The target is the ribonuclease P protein component from Spirochaetales.

Target sequence: MKKSLTKKEILRKQSDLKRIFASGKSFKCRGAKILFLPNFLIYNRFAVTLVRKYGNSVERNYSKRILREIYRTQKELISAPYDVVIVLYPGDYSFQDRYEQFNKLLRRANLV

Starting minibinder sequence: EEEEMTEYEATDDPEILRLQRQLAIAIENQGRDSPEADRLAAQLRALGVEAIIEDDDGNVYLLMKKQ

Backbone model:
């Protein structure tokens, strides 16, 4: 059963994203990076982002949709309230590849 | 592969924003690996831009390494 993402769970304010990029802890794997910071709320917030030299609009939108789907199915497993940002790097990555990247980063960050 | 702590500072410098917009057009028209995209990305890096991040809504963050 899939869980929806509500507006409050989505990181959209530039000030919030800038804070995470400035002060967040990070880990990298091939194809992706995670940044995260405690938010002191009662829920996690999420953003999928891409490096600028990523691809055209079709490639960017597809990749964002895939990561949102992956997060939505796993968000209840993420421990303690955090702001989480995933940065995607380009590559010929399938849905399964992105799923594995996301899970590897969560484990390295001790968020699951 | 190891834990990496990178501190970034965001910039709204108009020249960097202009170059970023040109890069976006080059990627759209010619591709991510095109010579024009490479040239513009190199110019941005030479100006100190460490990363260029696009969020879900299409907002762009121009990140400089903190001194």
């Amino acid at each position: 059963m899939k869980k929806s993402l509500t507006k409050k769970e989505i990181l959209r304010k530039q000030s919030d994203l800038k804070r995470i990029f400035a002060s967040g802890k990070s880990f990298k794997c091939r194809g992706a990076k995670i940044l995260f910071l405690p938010n002191f709320l009662i829920y996690n917030r999420f953003a999928v982002t891409l490096v600028r030299k990523y691809g055209n609009s079709v490639e960017r939108n597809y990749s964002k949709r895939i990561l949102r789907e992956i997060y939505r199915t796993q968000k209840e497993l993420i421990s303690a309230p955090y702001d989480v940002v995933i940065v995607l790097y380009p590559g010929d990555y399938s849905f399964q590849d992105r799923y594995e990247q996301f899970n590897k980063l969560l484990r390295r960050a001790n968020l699951v | 592969e190891e834990e990496e702590m990178t501190e970034y500072e965001a910039t709204d410098d108009p020249e960097i924003l202009r170059l970023q917009r040109q890069l976006a057009i080059a990627i759209e028209n010619q591709g991510r690996d095109s010579p024009e995209a490479d040239r513009l990305a190199a110019q941005l890096r030479a100006l100190g831009v460490e990363a260029i991040i696009e969020d879900d809504d299409g907002n762009v963050y121009l990140l400089m390494k903190k001194q």

All structures and binding outcomes described here are computed predictions, and none has been measured.

Trial 1 makes the edit Q20D in the binder's first helix, where Q20 only grazes target R52. Predicted affinity increases over the starting design, and the variant becomes the reference, the best design so far, on which further edits are made. D20 forms a salt bridge with R52, which probably outweighs a lost hydrogen bond between binder Y8 and target K33.

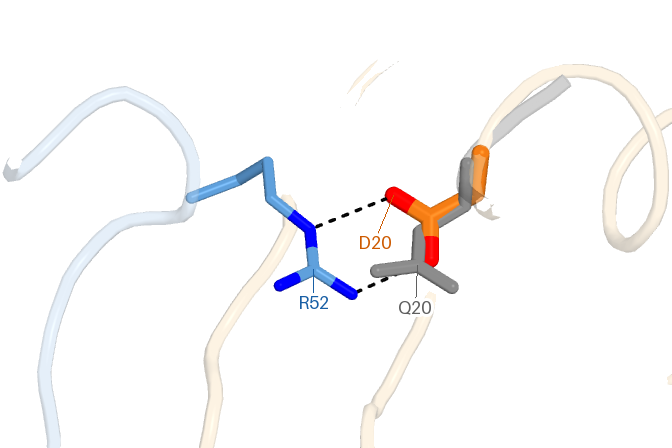
Q20D beside target R52, with the old side chain in gray, the new one in orange and the target in blue. Dashes in these pictures mark polar contacts in a single prediction; only those that persist from model to model count as bonds in the text.

Trial 2 reverses two N-terminal charges with E1K/E3K. Binder E1 forms a salt bridge with target R108, and E3 rests against target F27. Predicted binding is essentially unchanged, so the reference stays. K1 has no stable partner while K3 still meets F27, suggesting that the terminal salt bridge contributes little.

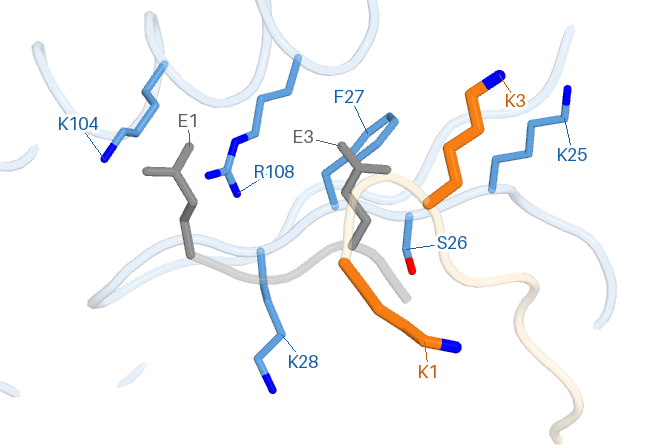
E1K/E3K with target K25 to K28, K104 and R108.

Trial 3 tests A37M/D57G. A37, in the second helix, has no lasting target contact, and loop residue D57 brushes target R12. The modelled interaction is about as strong as before, and neither edit is kept. M37 reaches target K53, but binder D38 loses its salt bridge to that lysine and G57 makes no stable contact, so gains and losses may cancel.

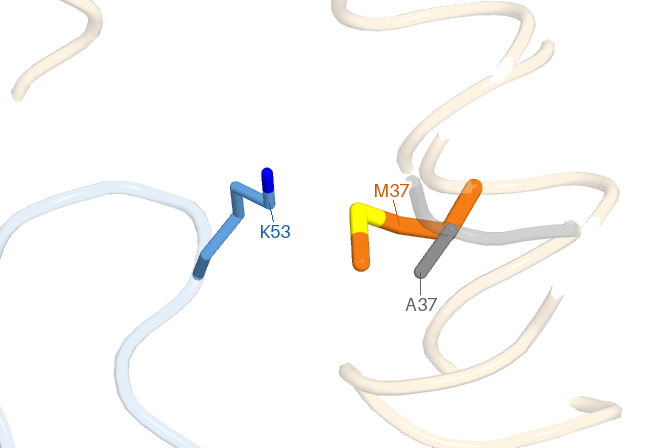
A37M next to target K53.

In trial 4, D38P/E54D alters two acidic residues. D38, in the second helix, pairs with target K53. E54, in the first strand, hydrogen-bonds backbone to backbone with target L50 and forms salt bridges with target R52, R60 and K64. Predicted binding is greatly reduced, and the edits are dropped. The variant cannot be placed reliably on the target, so its contacts are unknown. Proline may disturb the helix while aspartate shortens the reach of the strand's charge, but the two effects cannot be separated here.

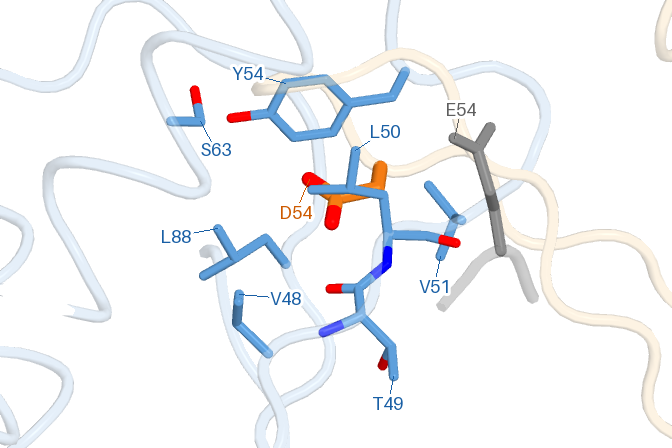
E54D, with the variant overlaid on the earlier design's pose, near target V48 to V51, Y54, S63 and L88.

Trial 5 introduces I27Y/I53L. I27, in the first helix, lies against target R52 and K53, and I53, in the first strand, against target F21, T49 and V87. Predicted affinity holds about level, leaving the reference in place. Y27 keeps the same partners, and L53 exchanges T49 for target V51. Both sites appear to accept another sizeable side chain with nonpolar surface.

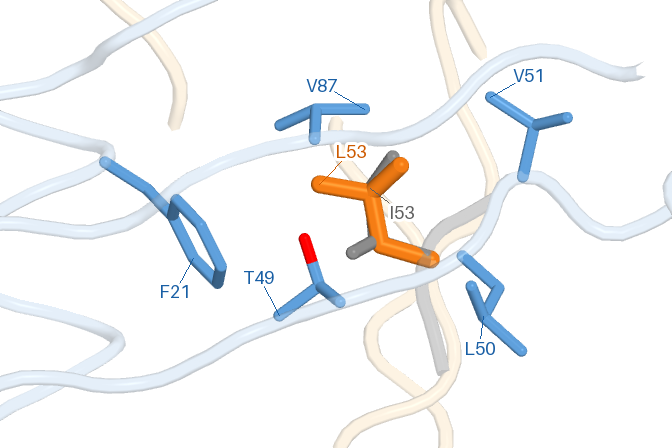
I53L among target F21, T49, L50, V51 and V87.

Trial 6 applies E4K/E54D. Loop residue E4 has a backbone hydrogen bond with target S26, and E54 engages target L50, R52, R60 and K64. The modelled interaction gets weaker, and the pair is discarded. K4 still bonds to S26, while D54 keeps its other partners but loses K64. The shorter acid is a plausible cause, consistent with trial 4, although neither trial tests it alone.

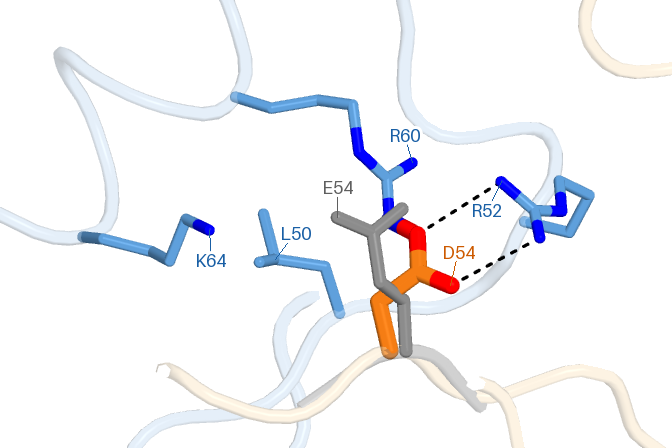
E54D with target L50, R52, R60 and K64.

Trial 7 makes the single edit Y8E in the N-terminal loop, where the tyrosine lightly touches target F21, A22 and K33. Predicted affinity decreases, so Y8 stays. E8 finds no steady partner, and binder E4 and A10 lose their contacts with target S26 and K18, respectively. The ring may help seat the loop on a partly nonpolar surface that suits a carboxylate poorly.

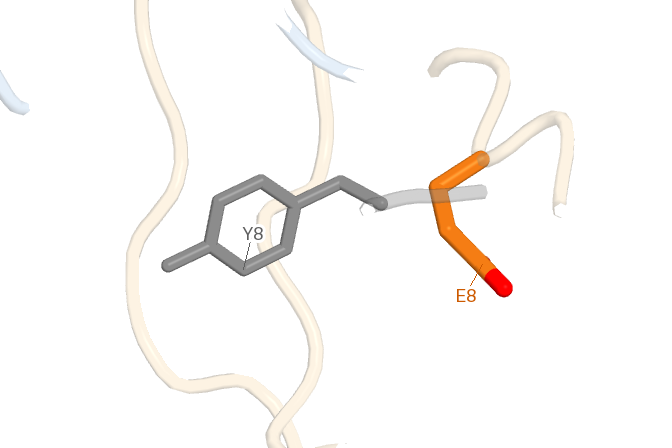
Y8E, with the old binder overlaid on the new pose and no target residue near enough to be drawn.

Trial 8 tests M5F/L23E. Loop residue M5 contacts target K25, and L23, in the first helix, leans on target R52. The modelled interface deteriorates, and the reference is retained. F5 still contacts K25, but E23 leaves R52 and only skims target K53. Lost packing at position 23 is the likelier cause: arginine and lysine have long aliphatic stems, so an acid is not always their best neighbour.

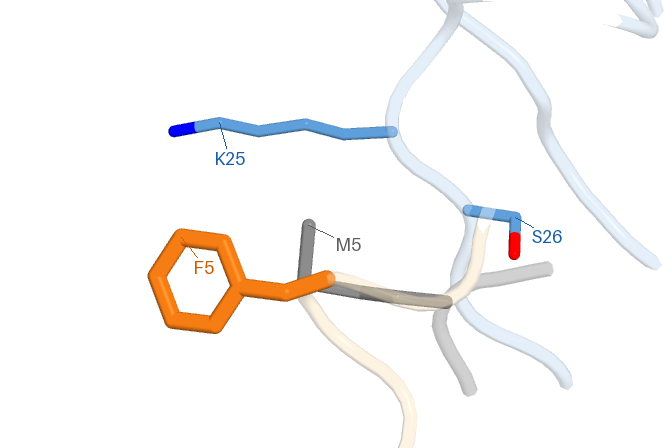
M5F beside target K25 and S26.

Trial 9 introduces A10P/A51E. Loop residue A10 touches target K18, whereas A51, in the first strand, has no stable target contact. Predicted binding is improved, and both edits enter the reference. P10 contacts target A22 as well as K18, and E51 lightly meets target V51 and Y89. Binder Y8 regains its hydrogen bond to target K33, and binder D12 pairs with K18. Proline may stiffen the loop in a useful shape, though the gain could come from either edit.

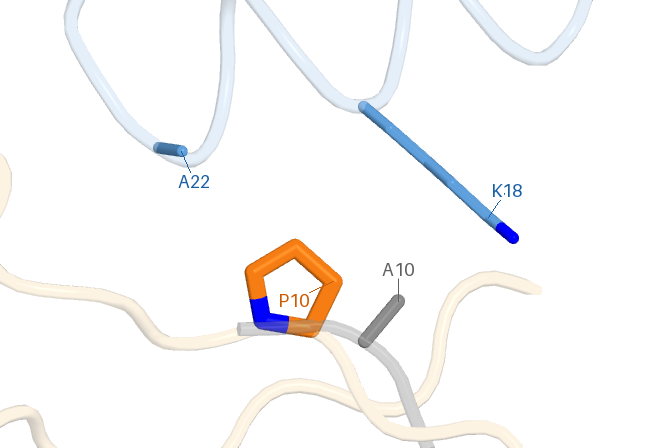
A10P with target K18 and A22.

In trial 10, the edits are E2R/D55S. E2, near the N terminus, shares a backbone hydrogen bond with target K28, and D55, in the first strand, sits against target L17. Predicted affinity shows no clear change, and neither edit is adopted. Both new residues touch the target only lightly. A new backbone hydrogen bond between binder D56 and target V48 may help offset the losses.

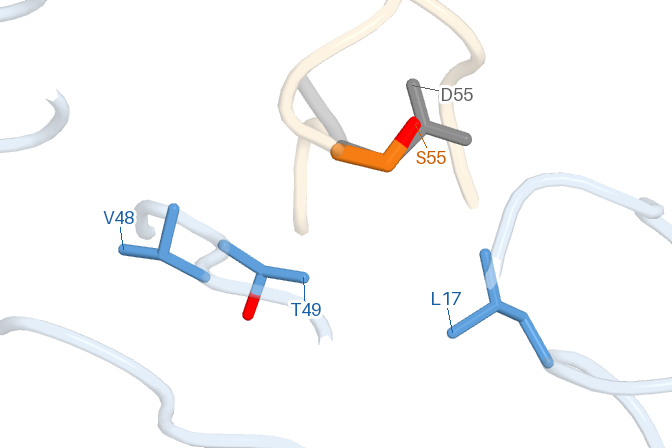
D55S near target L17, V48 and T49.

Trial 11 changes the first strand with E51Q/I53A. E51 is in light contact with target V51 and Y89, and I53 nestles against target F21, T49 and V87. The modelled interaction weakens, so the edits are set aside. Q51 remains loosely engaged, while A53 keeps only F21. Since leucine is tolerated in trial 5, the likely problem is too little bulk on this hydrophobic patch, although the lost charge at position 51 may contribute.

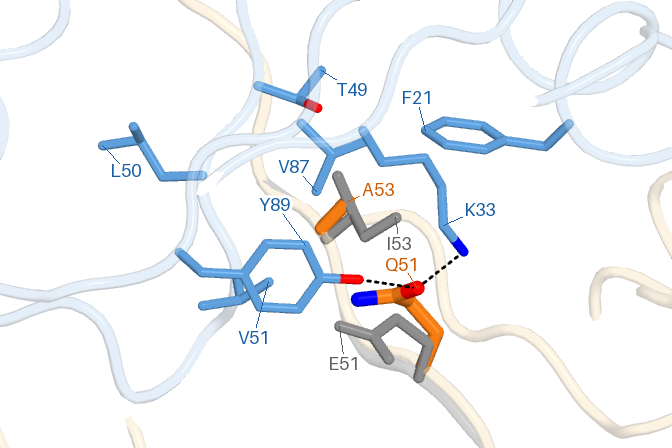
E51Q/I53A with target F21, K33, T49 to V51, V87 and Y89.

Trial 12 places T6H/E7T in the N-terminal loop. T6 contacts target G24 and L35, and E7 has no steady partner. The modelled interface improves, making this variant the reference. H6 only brushes target F21, S26 and K33, and T7 brushes F21. Elsewhere, binder Y8, D20 and E51 gain packing against target L35, R52 and V51, respectively, while some contacts with target Q14 and K18 disappear. The benefit may therefore be indirect, and it cannot be assigned to one edit.

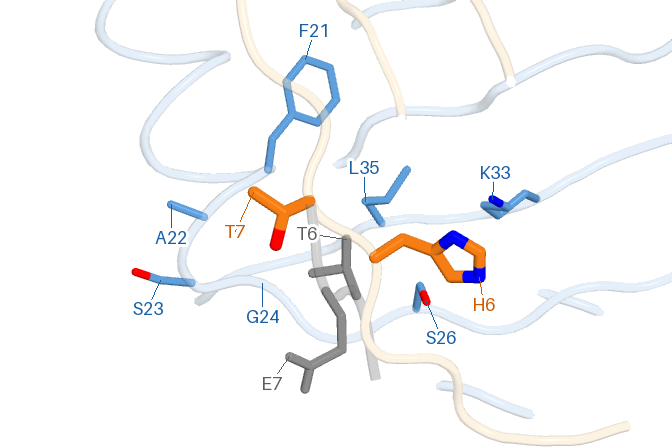
T6H/E7T with target F21 to G24, S26, K33 and L35.

Trial 13 applies M5H/L23M. M5 now just grazes target S26, and L23 lies along target R52 and K53. Predicted binding is effectively unchanged, and the reference stands. H5 makes no stable contact, while M23 preserves the leucine's packing. Together with trial 8, this suggests that position 23 needs nonpolar character and that position 5 matters little.

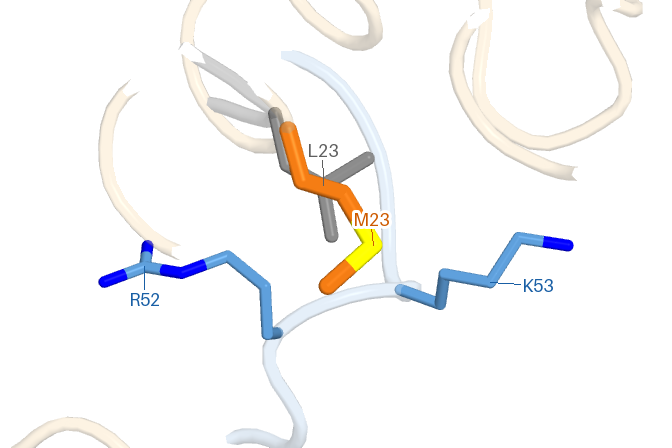
L23M against target R52 and K53.

Trial 14 tests Y8R. In the reference, Y8 rests on target F21 and L35 and hydrogen-bonds to target K33. Predicted affinity decreases sharply, and the edit is rejected. R8 puts a positive charge near K33, and binder P10 and D20 lose hold of target K18 and R52, respectively. Because glutamate is also unfavorable here, loss of the ring is the probable common cause, with repulsion adding to the cost for arginine.

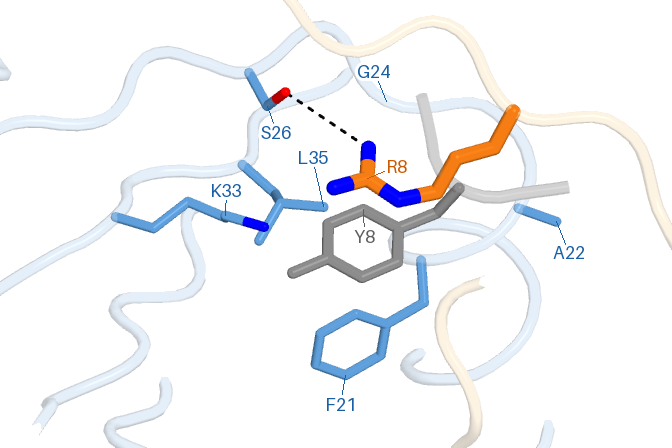
Y8R, with the old binder overlaid on the new pose, near target F21, A22, G24, S26, K33 and L35.

Trial 15 makes the edit P10V at the loop position that touches target K18. The modelled interaction gets much weaker, so proline is retained. V10 still touches K18, and the local contacts do not explain the drop. Binder Y8, D20 and E51 lose the packing gained in trial 12, which suggests that proline's constrained backbone helps position the wider interface.

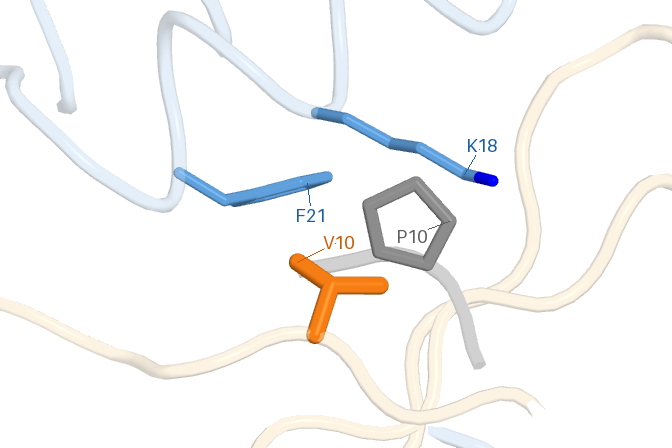
P10V, with the old binder overlaid on the new pose, beside target K18 and F21.

Trial 16 introduces E28Q/R32Y. E28, in the first helix, contacts target N56 and hydrogen-bonds to the backbone and side chain of target S57. R32, in the following loop, has a backbone hydrogen bond with target K53 and lies against target K53, Y54 and P90. Predicted binding is reduced, and the edits are not kept. Q28 has no stable contact, and Y32 touches only target K53 and G55. Glutamine may be a poorer hydrogen-bond acceptor for S57 than a carboxylate, but the lost arginine contacts could matter as much.

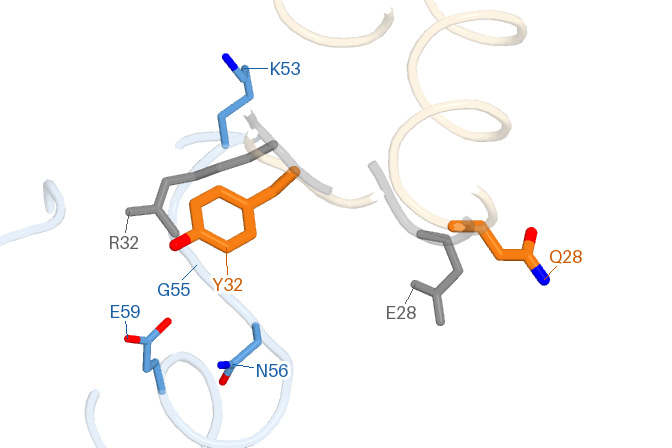
E28Q/R32Y, with the old binder overlaid on the new pose, near target K53, G55, N56 and E59.

The best design overall is the reference from trial 12, which carries T6H/E7T/A10P/Q20D/A51E. Its predicted binding is greatly improved over the start, and its interface is modelled with confidence.

Final sequence: EEEEMHTYEPTDDPEILRLDRQLAIAIENQGRDSPEADRLAAQLRALGVEEIIEDDDGNVYLLMKKQ

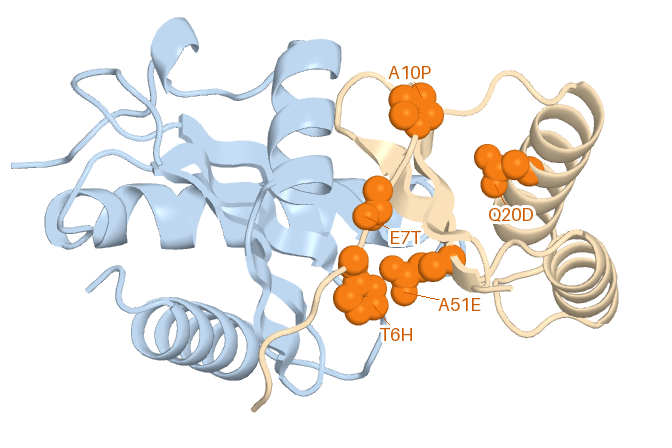
The final complex, with the target in pale blue, the binder in pale orange and side chains that differ from the start as orange spheres.

The predictions favor a binder that meets this basic target with well-placed acids: D20 at target R52, E54 at target R52 and R60, and probably E28 at target S57. In the final model, binder E51 also pairs with target K33, and the first strand forms backbone hydrogen bonds with target L50 and R52. Nonpolar packing complements these contacts, with isoleucine or leucine at binder position 53 against target F21, V51 and V87, and leucine or methionine at position 23 along target R52 and K53. In the binder's N-terminal loop, single edits give clear support to tyrosine at position 8 and proline at 10, whereas the first few residues appear tolerant.

The predictions disfavor either charge at binder position 8 and valine at 10. Less certainly, since the evidence comes from paired edits, they also disfavor an acid at 23, alanine at 53, the shorter aspartate at 54, proline at helical position 38, and replacing E28 and R32 together.